# Antibody variants against the ubiquitin-like domain of TMUB2

The target is the ubiquitin-like domain of mouse transmembrane and ubiquitin-like domain-containing protein 2.

Target sequence: INVRLKFLNDTEELAVARPEDTVGTLKSKYFPGQESQMKLIYQGRLLQDPARTLSSLNITNNCVIHCHRSPPGA

Starting antibody Fv, numbered sequentially along each chain: VH: EVQLVQSGAEVKKPGSSVKVSCKASGGTSDDYSISWVRQAPGQGLEWMGVIDMKKGTANYAQKFQGRVTITADESTSTAYMELSSLRSEDTAVYYCARSPEDSVLFLSWGQGTLVTVSS VL: NFMLTQPHSVSESPGKTVTISCTRSSGSIGDYVVQWYQQRPGSAPTTVIYENDGRPSGVPDRFSGSIDSSSNSASLTISGLKTEDEADYYCQSSEDGVGNLVFGGGTKLTVL

In silico complex, binder last:
Amino acid sequence: INVRLKFLNDTEELAVARPEDTVGTLKSKYFPGQESQMKLIYQGRLLQDPARTLSSLNITNNCVIHCHRSPPGA
Amino acid sequence: EVQLVQSGAEVKKPGSSVKVSCKASGGTSDDYSISWVRQAPGQGLEWMGVIDMKKGTANYAQKFQGRVTITADESTSTAYMELSSLRSEDTAVYYCARSPEDSVLFLSWGQGTLVTVSS
Amino acid sequence: NFMLTQPHSVSESPGKTVTISCTRSSGSIGDYVVQWYQQRPGSAPTTVIYENDGRPSGVPDRFSGSIDSSSNSASLTISGLKTEDEADYYCQSSEDGVGNLVFGGGTKLTVL
């Protein structure tokens, strides 16, 4: 499936993922070395559990995930 | 920078309807949502509903289901909220607020529109 | 559906620190992002905290947000209080599905 990673500067990156991929896998692939600092938000839900699969979160083709970096020291 | 400009204050009689407009200008994206939030005098904020400006799909808070209609004109970047069967309890300031696509975060707010319902 | 409960009012002296709580009645506070809005008298609300702890450009770093899963609450903390911070503050959150947004009842902050 295609996932639209949207950033605060209103730019967008296309991620290609499988429904069985986890939040952790997605973060490692697209934000290597920054996984703990990157908040992923789907329709108001904060994706905190790295073991959750995209399918279990009802994330489907062409969904938007907002990717926002935590402030330093938070 | 996104600006939201709302239509002017209205005085209405009970049983009538009001339609408030909210025009968006500025910004870098055509994919966004407009929510409507009201505030009765001395009271808190109350979410009424939302519209996806591109798809035209609206969702309403259960309290307002059947009385509120939210519409959009994408070509003019304008959202509308119509509230019917007005009562004195509907006297409030009505705000529009802009969210990014598929987000619940209100980044910009309109200036507010006072709707007064009196005999 | 759910409710967000805030204290009706809080007060504190200039230069001090105040914390405003926002307690969620059902569902986990940590599963859904929390926003905080400031509303000065006669004005539209403005965003001071987004997505639990983010600050929009122009909001001073003395404003901070946090989540406490054990009490199922969010908090807005304002340090170094200034008289200009006197306002109403609202938390906001949601649950799954489109169009289920809730505001807290609001907190009047008085700076004495």
């Amino acid at each position: 499936i295609n996932v639209r990673l949207k950033f605060l500067n209103d730019t967008e990156e296309l991620a290609v993922a499988r429904p069985e991929d986890t939040v952790g896998t997605l973060k490692s692939k697209y934000f290597p070395g920054q996984e703990s600092q990157m908040k992923l938000i789907y329709q108001g839900r904060l994706l905190q559990d790295p073991a959750r699969t995209l399918s279990s979160l009802n994330i489907t083709n062409n969904c938007v995930i907002h990717c926002h970096r935590s402030p330093p020291g938070a | 920078e996104v600006q939201l400009v709302q239509s002017g204050a209205e005085v209405k009689k009970p049983g009538s309807s009001v339609k408030v407009s909210c025009k968006a200008s500025g910004g870098t994206s055509d994919d966004y949502s407009i929510s409507w939030v009201r505030q009765a005098p001395g009271q808190g904020l109350e979410w009424m509903g939302v519209i996806d400006m591109k798809k035209g799909t609206a969702n309403y808070a259960q309290k307002f289901q059947g009385r509120v209609t939210i519409t959009a004109d994408e070509s003019t970047s304008t959202a509308y909220m119509e509230l019917s069967s007005l009562r004195s309890e509907d006297t409030a300031v009505y705000y529009c607020a802009r969210s990014p696509e598929d987000s619940v975060l209100f980044l910009s707010w309109g200036q507010g529109t006072l709707v007064t319902v009196s005999s | 559906n759910f409710m967000l409960t805030q204290p009706h009012s809080v007060s504190e002296s200039p230069g001090k620190t105040v914390t405003i709580s926002c307690t969620r009645s059902s569902g986990s506070i940590g599963d859904y992002v929390v926003q905080w809005y400031q509303q000065r008298p006669g004005s539209a609300p403005t965003t001071v905290i987004y997505e639990n702890d983010g600050r929009p450009s122009g909001v001073p770093d003395r404003f901070s947000g946090s989540i406490d899963s054990s009490s199922n609450s969010a908090s807005l903390t304002i340090s170094g209080l200034k008289t200009e911070d006197e306002a109403d503050y609202y938390c906001q959150s949601s649950e799954d599905g489109v169009g289920n947004l809730v505001f807290g009842g609001g907190t009047k902050l008085t700076v004495l």

All structures and binding outcomes here are computed predictions, not measurements.

## CDR-H3 and CDR-L3

If we introduce heavy-chain D102I and S103N with light-chain S94R, the prediction is much looser binding than in the starting design, which stays our baseline. Heavy-chain Ser103 rests against target His66 and Asp102 grazes the surface nearby, but neither replacement holds a steady contact. Light-chain Arg94 only brushes target Gln43 and Gly44.

The losses spread: heavy-chain Glu101 gives up its salt bridge to target Arg4 and its backbone hydrogen bond to His66, and heavy-chain Thr28 releases target Asp10. The larger side chains may displace CDR-H3, though we cannot single one out.

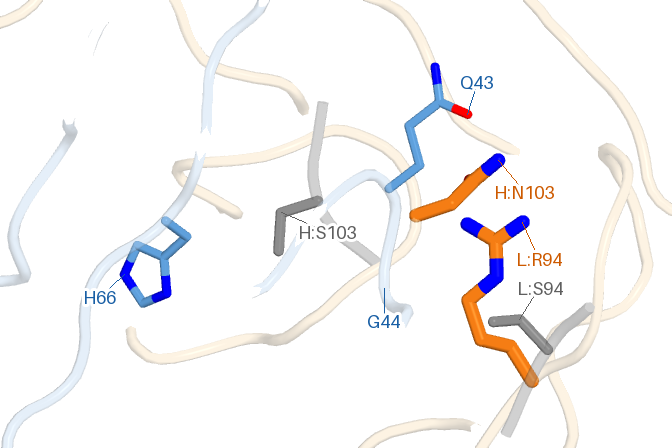
Light-chain S94R and heavy-chain S103N near target Gln43, Gly44 and His66, with old side chains gray, new ones orange and target residues blue. Dashes in these pictures mark polar contacts in a single prediction; the text goes by what most predictions agree on, which may be fewer bonds.

## CDR-L1 and the target loop around Gly44

In the light-chain Y32D variant, predicted binding is about as strong as in the baseline, which we keep. Tyr32 lies against target Arg45 and hydrogen-bonds to it, whereas aspartate forms a salt bridge. Meanwhile, light-chain Asp96 loses its own bridge to that arginine, so the binder may simply be trading one charge pair for another.

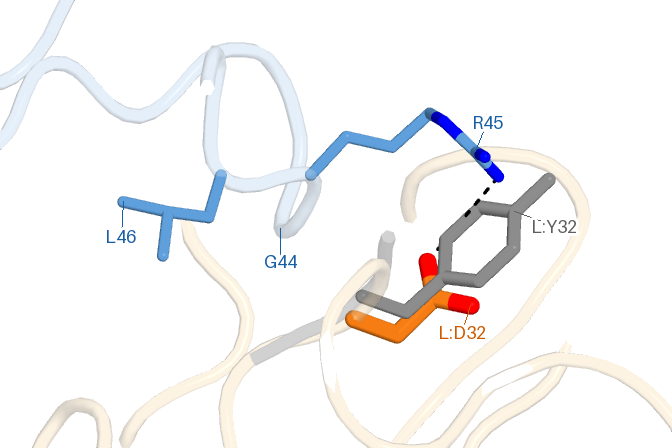
Light-chain Y32D beside target Gly44, Arg45 and Leu46.

The short version for heavy-chain S103T with light-chain Y32G and V33A: likely much worse binding. In the baseline, light-chain Val33 sits against target Ile41 and Gly44, and its backbone hydrogen-bonds to that of Gly44. The variant cannot be placed reliably on the target, so its contacts are unknown. Trimming neighbors Tyr32 and Val33 plausibly removes too much contact surface, although the change at heavy-chain Ser103 may contribute.

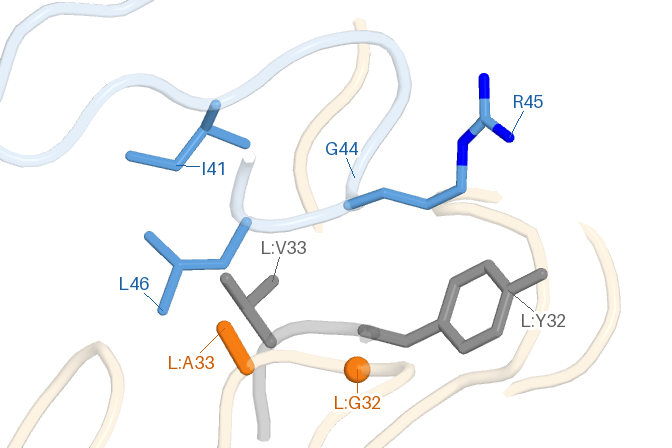
Light-chain V33A and Y32G with target Ile41, Gly44, Arg45 and Leu46.

With light-chain V33Q, the binder likely ranks far below the baseline. Glutamine still meets target Ile41 and hydrogen-bonds to the Gly44 backbone, but valine's close fit and backbone-to-backbone bond with Gly44 are gone. Heavy-chain Val104 also leaves Gly44, and a new salt bridge from light-chain Asp31 to target Arg45 does not compensate. Glycine lets a partner approach closely, and a longer, polar side chain probably spoils that approach.

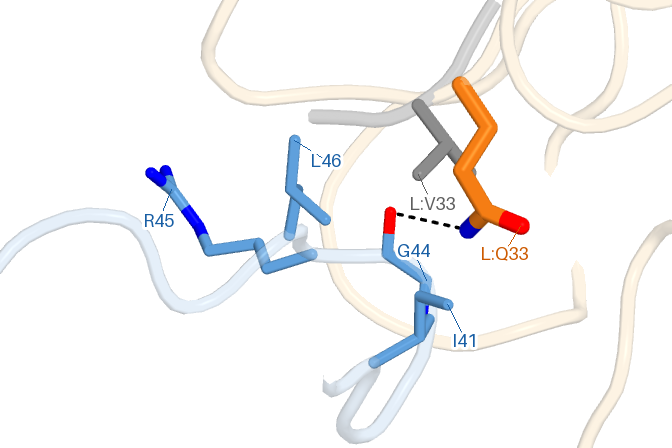
Light-chain V33Q with target Ile41, Gly44, Arg45 and Leu46.

Light-chain D31P modifies the same loop, and predicted affinity falls. Proline keeps this position's backbone hydrogen bond with target Leu46, but neighboring light-chain Gly30 loses its backbone bond to target Gln48. Proline's ring restricts the backbone, which may turn the neighbor away from its partner.

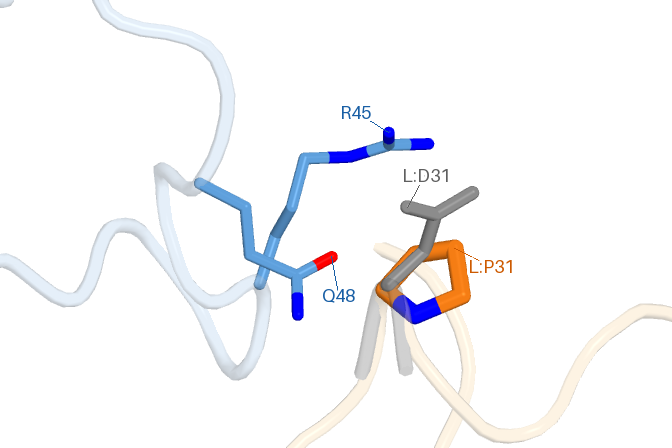
Light-chain D31P near target Arg45 and Gln48.

Light-chain V33H seems to diminish predicted affinity sharply. No dependable bound arrangement emerges, so we can only infer that the histidine ring is too bulky or polar for valine's place against target Ile41 and Gly44. That reading also fits the glutamine result.

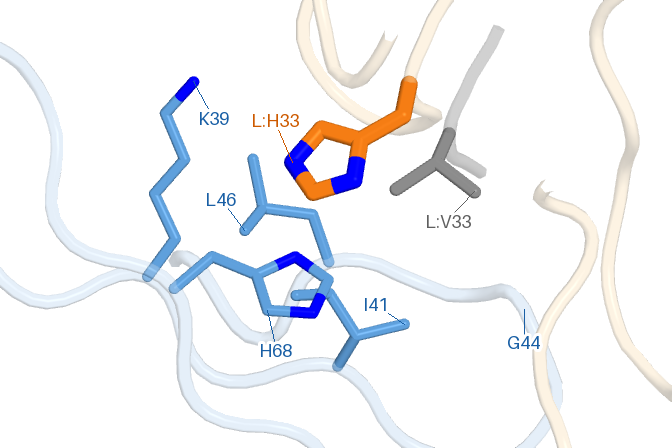
Light-chain V33H among target Lys39, Ile41, Gly44, Leu46 and His68.

If we introduce heavy-chain S33T and A58P with light-chain Y32R, we can expect roughly steady binding. Neither heavy-chain position holds a target contact before or after. Light-chain Arg32 lies against target Arg45, as tyrosine does, and hydrogen-bonds to the target's Gln43 backbone.

Elsewhere in the light chain, Asp53 gains hydrogen bonds to target His68 and Ser70, while Glu51 loses its backbone bond to target Lys39 and Asp96 its bridge to Arg45. These shifts may cancel. Light-chain position 32 apparently accepts either charge, and the baseline stays unchanged.

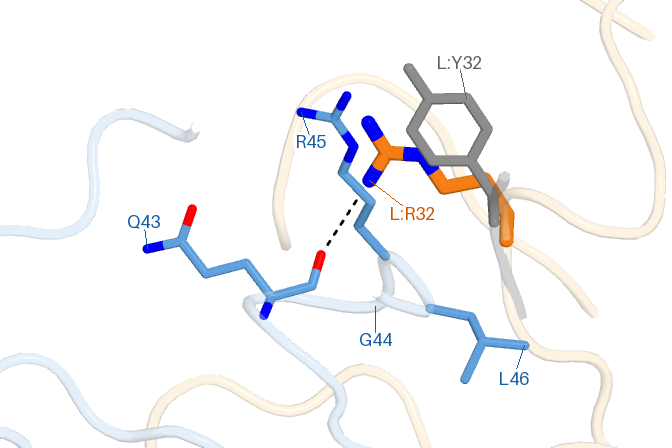
Light-chain Y32R beside target Gln43, Gly44, Arg45 and Leu46.

## The heavy-chain loops

In the heavy-chain D30N variant, modelled binding is about as strong as in the baseline. Neither aspartate nor asparagine engages the target steadily from this CDR-H1 position, which probably explains why removing the charge matters little. The replacement is not carried forward.

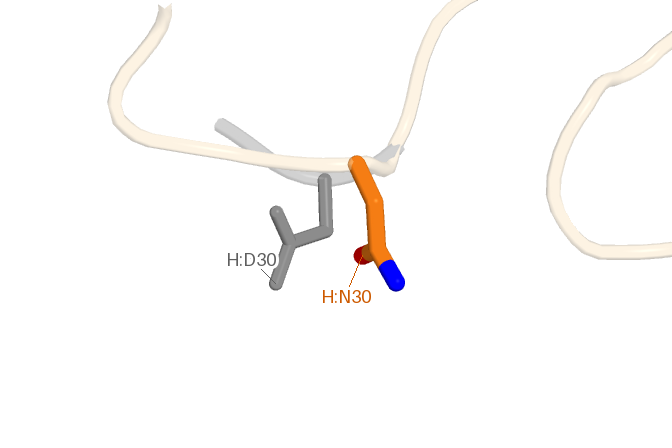
Heavy-chain D30N, with no target residue close enough to draw.

The short version for heavy-chain P100Q: likely better binding. Pro100, in CDR-H3, only skims target His66. Glutamine lies against target Lys6 and His66, and hydrogen-bonds to Asp10, His66 and the backbone of Phe7 and Leu8.

Its amide can both donate and accept hydrogen bonds, and it appears to reach polar groups that proline cannot use. That seems to outweigh the loss of the salt bridge between heavy-chain Glu101 and target Lys6. This variant becomes the baseline.

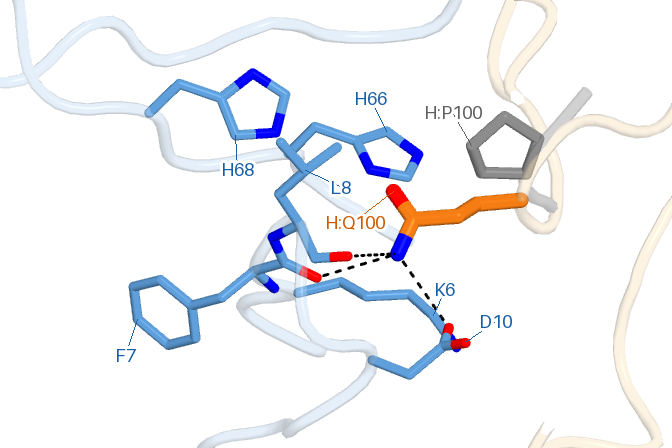
Heavy-chain P100Q with target Lys6, Phe7, Leu8, Asp10, His66 and His68.

With heavy-chain D31R, V104T and F106L, the binder likely ranks above the new baseline. The contacts at these positions do not explain why. Arg31 forfeits the salt bridge that Asp31 makes with target Arg4, Thr104 touches target Gly44 more lightly than valine does, and position 106 has no steady contact either way.

The gains lie elsewhere: heavy-chain Leu107 meets target Leu8, light-chain Asp31 hydrogen-bonds to target Gln48, and light-chain Asp53 settles against target Lys39. Heavy-chain Gln100, however, loses its hydrogen bond to His66. The loops may sit better overall, but no single replacement can take the credit. All three join P100Q in the baseline.

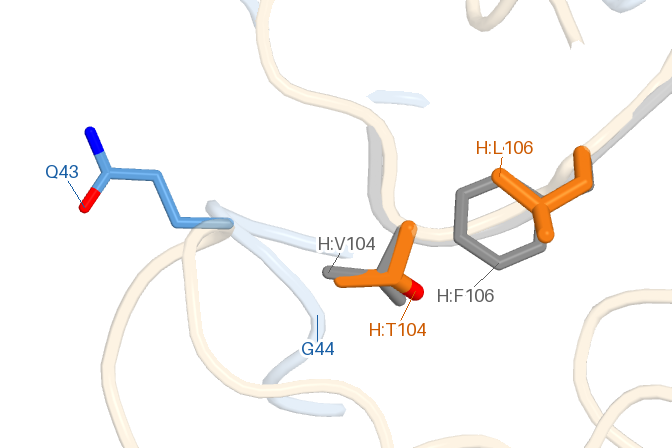
Heavy-chain V104T and F106L with target Gln43 and Gly44.

Heavy-chain Q100E and L105Q modify the binder together with light-chain S94K, and predicted affinity falls steeply. Glu100 keeps none of glutamine's contacts, and Gln105 loses leucine's faint touch on target Leu8. Heavy-chain Ser103 and Leu107 also disengage, although light-chain Lys94 gains a hydrogen bond to the target's Gln43 backbone.

Glutamate resembles glutamine in shape, but its charged side chain cannot donate hydrogen bonds and would repel target Asp10. That makes Q100E a plausible cause, though the other replacements may share the blame.

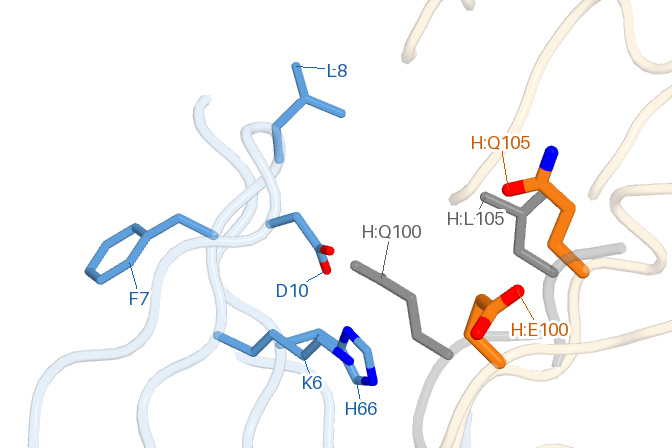
Heavy-chain Q100E and L105Q with target Lys6, Phe7, Leu8, Asp10 and His66.

## Around CDR-L2 and the other contact loops

Light-chain Y50T seems to diminish modelled affinity greatly. Although Tyr50 is a framework residue, it spans target Leu8 and His68, which the short threonine hardly reaches. Light-chain Val33 also loses its backbone bond with target Gly44 and its fit against Gly44 and Leu46. The aromatic ring may therefore help position the light chain as a whole.

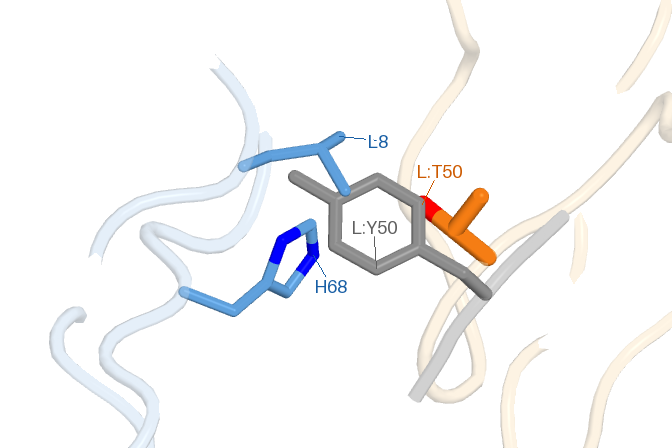
Light-chain Y50T with target Leu8 and His68.

If we introduce heavy-chain T104I with light-chain Y50L and G54R, the expected result is much looser binding. Ile104 fits more closely against target Gly44 than threonine does, but Leu50 only grazes target Leu8 and misses His68. Arg54 makes glancing contact with target Leu8 and Arg69, while light-chain Asp53 loses its close fit with Lys39 and its hydrogen bond to His68. Given Y50T, the missing tyrosine is the leading suspect, and hydrophobic character alone may not be enough there.

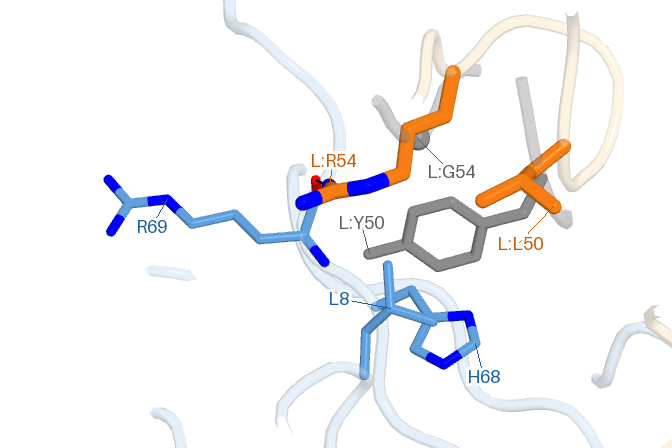
Light-chain Y50L and G54R near target Leu8, His68 and Arg69.

In the variant combining heavy-chain D102M with light-chain G30N and S94G, computed binding is about as strong as in the baseline, which we keep. Met102 rests against target Gln43, which aspartate only brushes. Asn30 preserves the backbone hydrogen bond to target Gln48, and Gly94 gives up just a faint contact. Light-chain Asp31 loses its bonds to target Leu46 and Gln48, perhaps offset by new contacts from light-chain Gly54 and Arg55 to target His68 and Pro71.

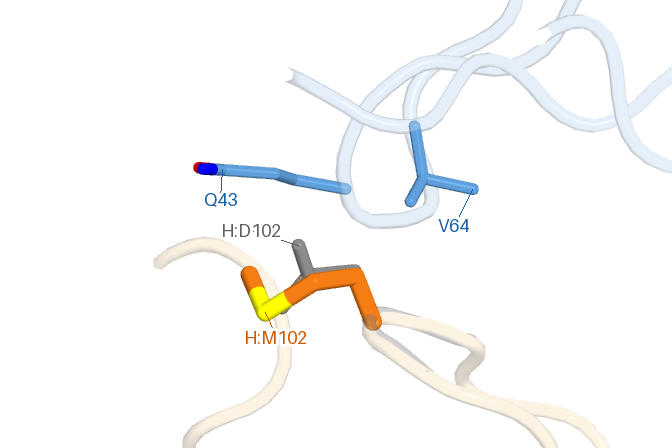
Heavy-chain D102M beside target Gln43 and Val64.

The short version for light-chain D53F, G54Y and D96W: likely much worse binding. In the baseline, Asp53 forms a salt bridge with target Lys39, hydrogen-bonds to His68 and Ser70, and lies against Pro71. Phenylalanine retains none of this. Tyr54 does settle against target His68, and Trp96 against target Tyr42 and Arg45, but Arg45 loses both its salt bridge to position 96 and its hydrogen bond with light-chain Tyr32. Added aromatic surface apparently fails to repay the lost polar contacts, though we cannot separate the individual effects.

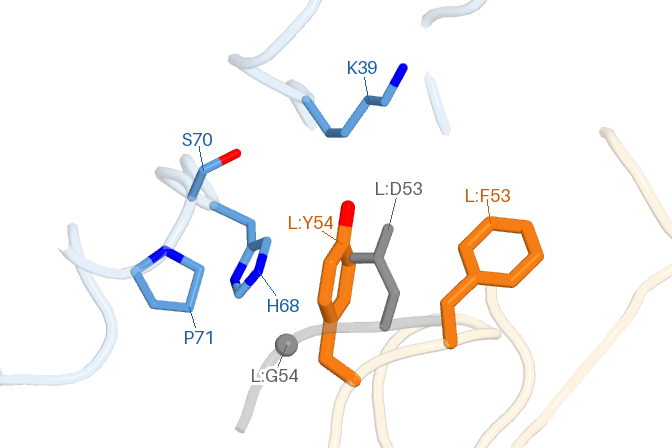
Light-chain D53F and G54Y with target Lys39, His68, Ser70 and Pro71.

## The whole interface

The best design carries heavy-chain D31R, P100Q, V104T and F106L, with the light chain unchanged. It is predicted to bind far better than the start, and its interface is modelled with confidence.

Its sequence: VH: EVQLVQSGAEVKKPGSSVKVSCKASGGTSDRYSISWVRQAPGQGLEWMGVIDMKKGTANYAQKFQGRVTITADESTSTAYMELSSLRSEDTAVYYCARSQEDSTLLLSWGQGTLVTVSS VL: NFMLTQPHSVSESPGKTVTISCTRSSGSIGDYVVQWYQQRPGSAPTTVIYENDGRPSGVPDRFSGSIDSSSNSASLTISGLKTEDEADYYCQSSEDGVGNLVFGGGTKLTVL

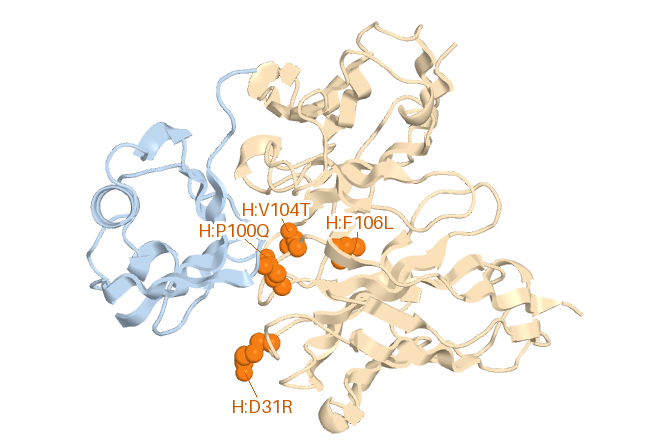
The final complex, with the target pale blue, the binder pale orange and side chains that differ from the start as orange spheres.

In the heavy chain, the predictions favor glutamine at position 100, where a neutral amide reaches target Asp10 and the Phe7 and Leu8 backbone. Around it, acidic Glu101 pairs with target Arg4, small Ser103 fits against His66, hydrophobic Leu107 covers Leu8, and Thr28 hydrogen-bonds to Asp10. Heavy-chain Arg31, Thr104 and Leu106 are supported only as a set.

In the light chain, they favor compact, nonpolar Val33 against target Ile41 and Gly44, and aromatic Tyr50 across target Leu8 and His68. Acidic Asp53 beside target Lys39 also looks worth keeping, on less direct evidence. Position 32 is more permissive, accepting tyrosine, aspartate or arginine.

The predictions argue most directly against larger polar residues at light-chain 33, threonine at light-chain 50 and proline at light-chain 31. More tentatively, because the evidence comes from combined replacements, they disfavor a negative charge at heavy-chain 100, larger residues at heavy-chain 103, long basic residues at light-chain 94, and aromatic bulk in place of the light chain's polar contacts.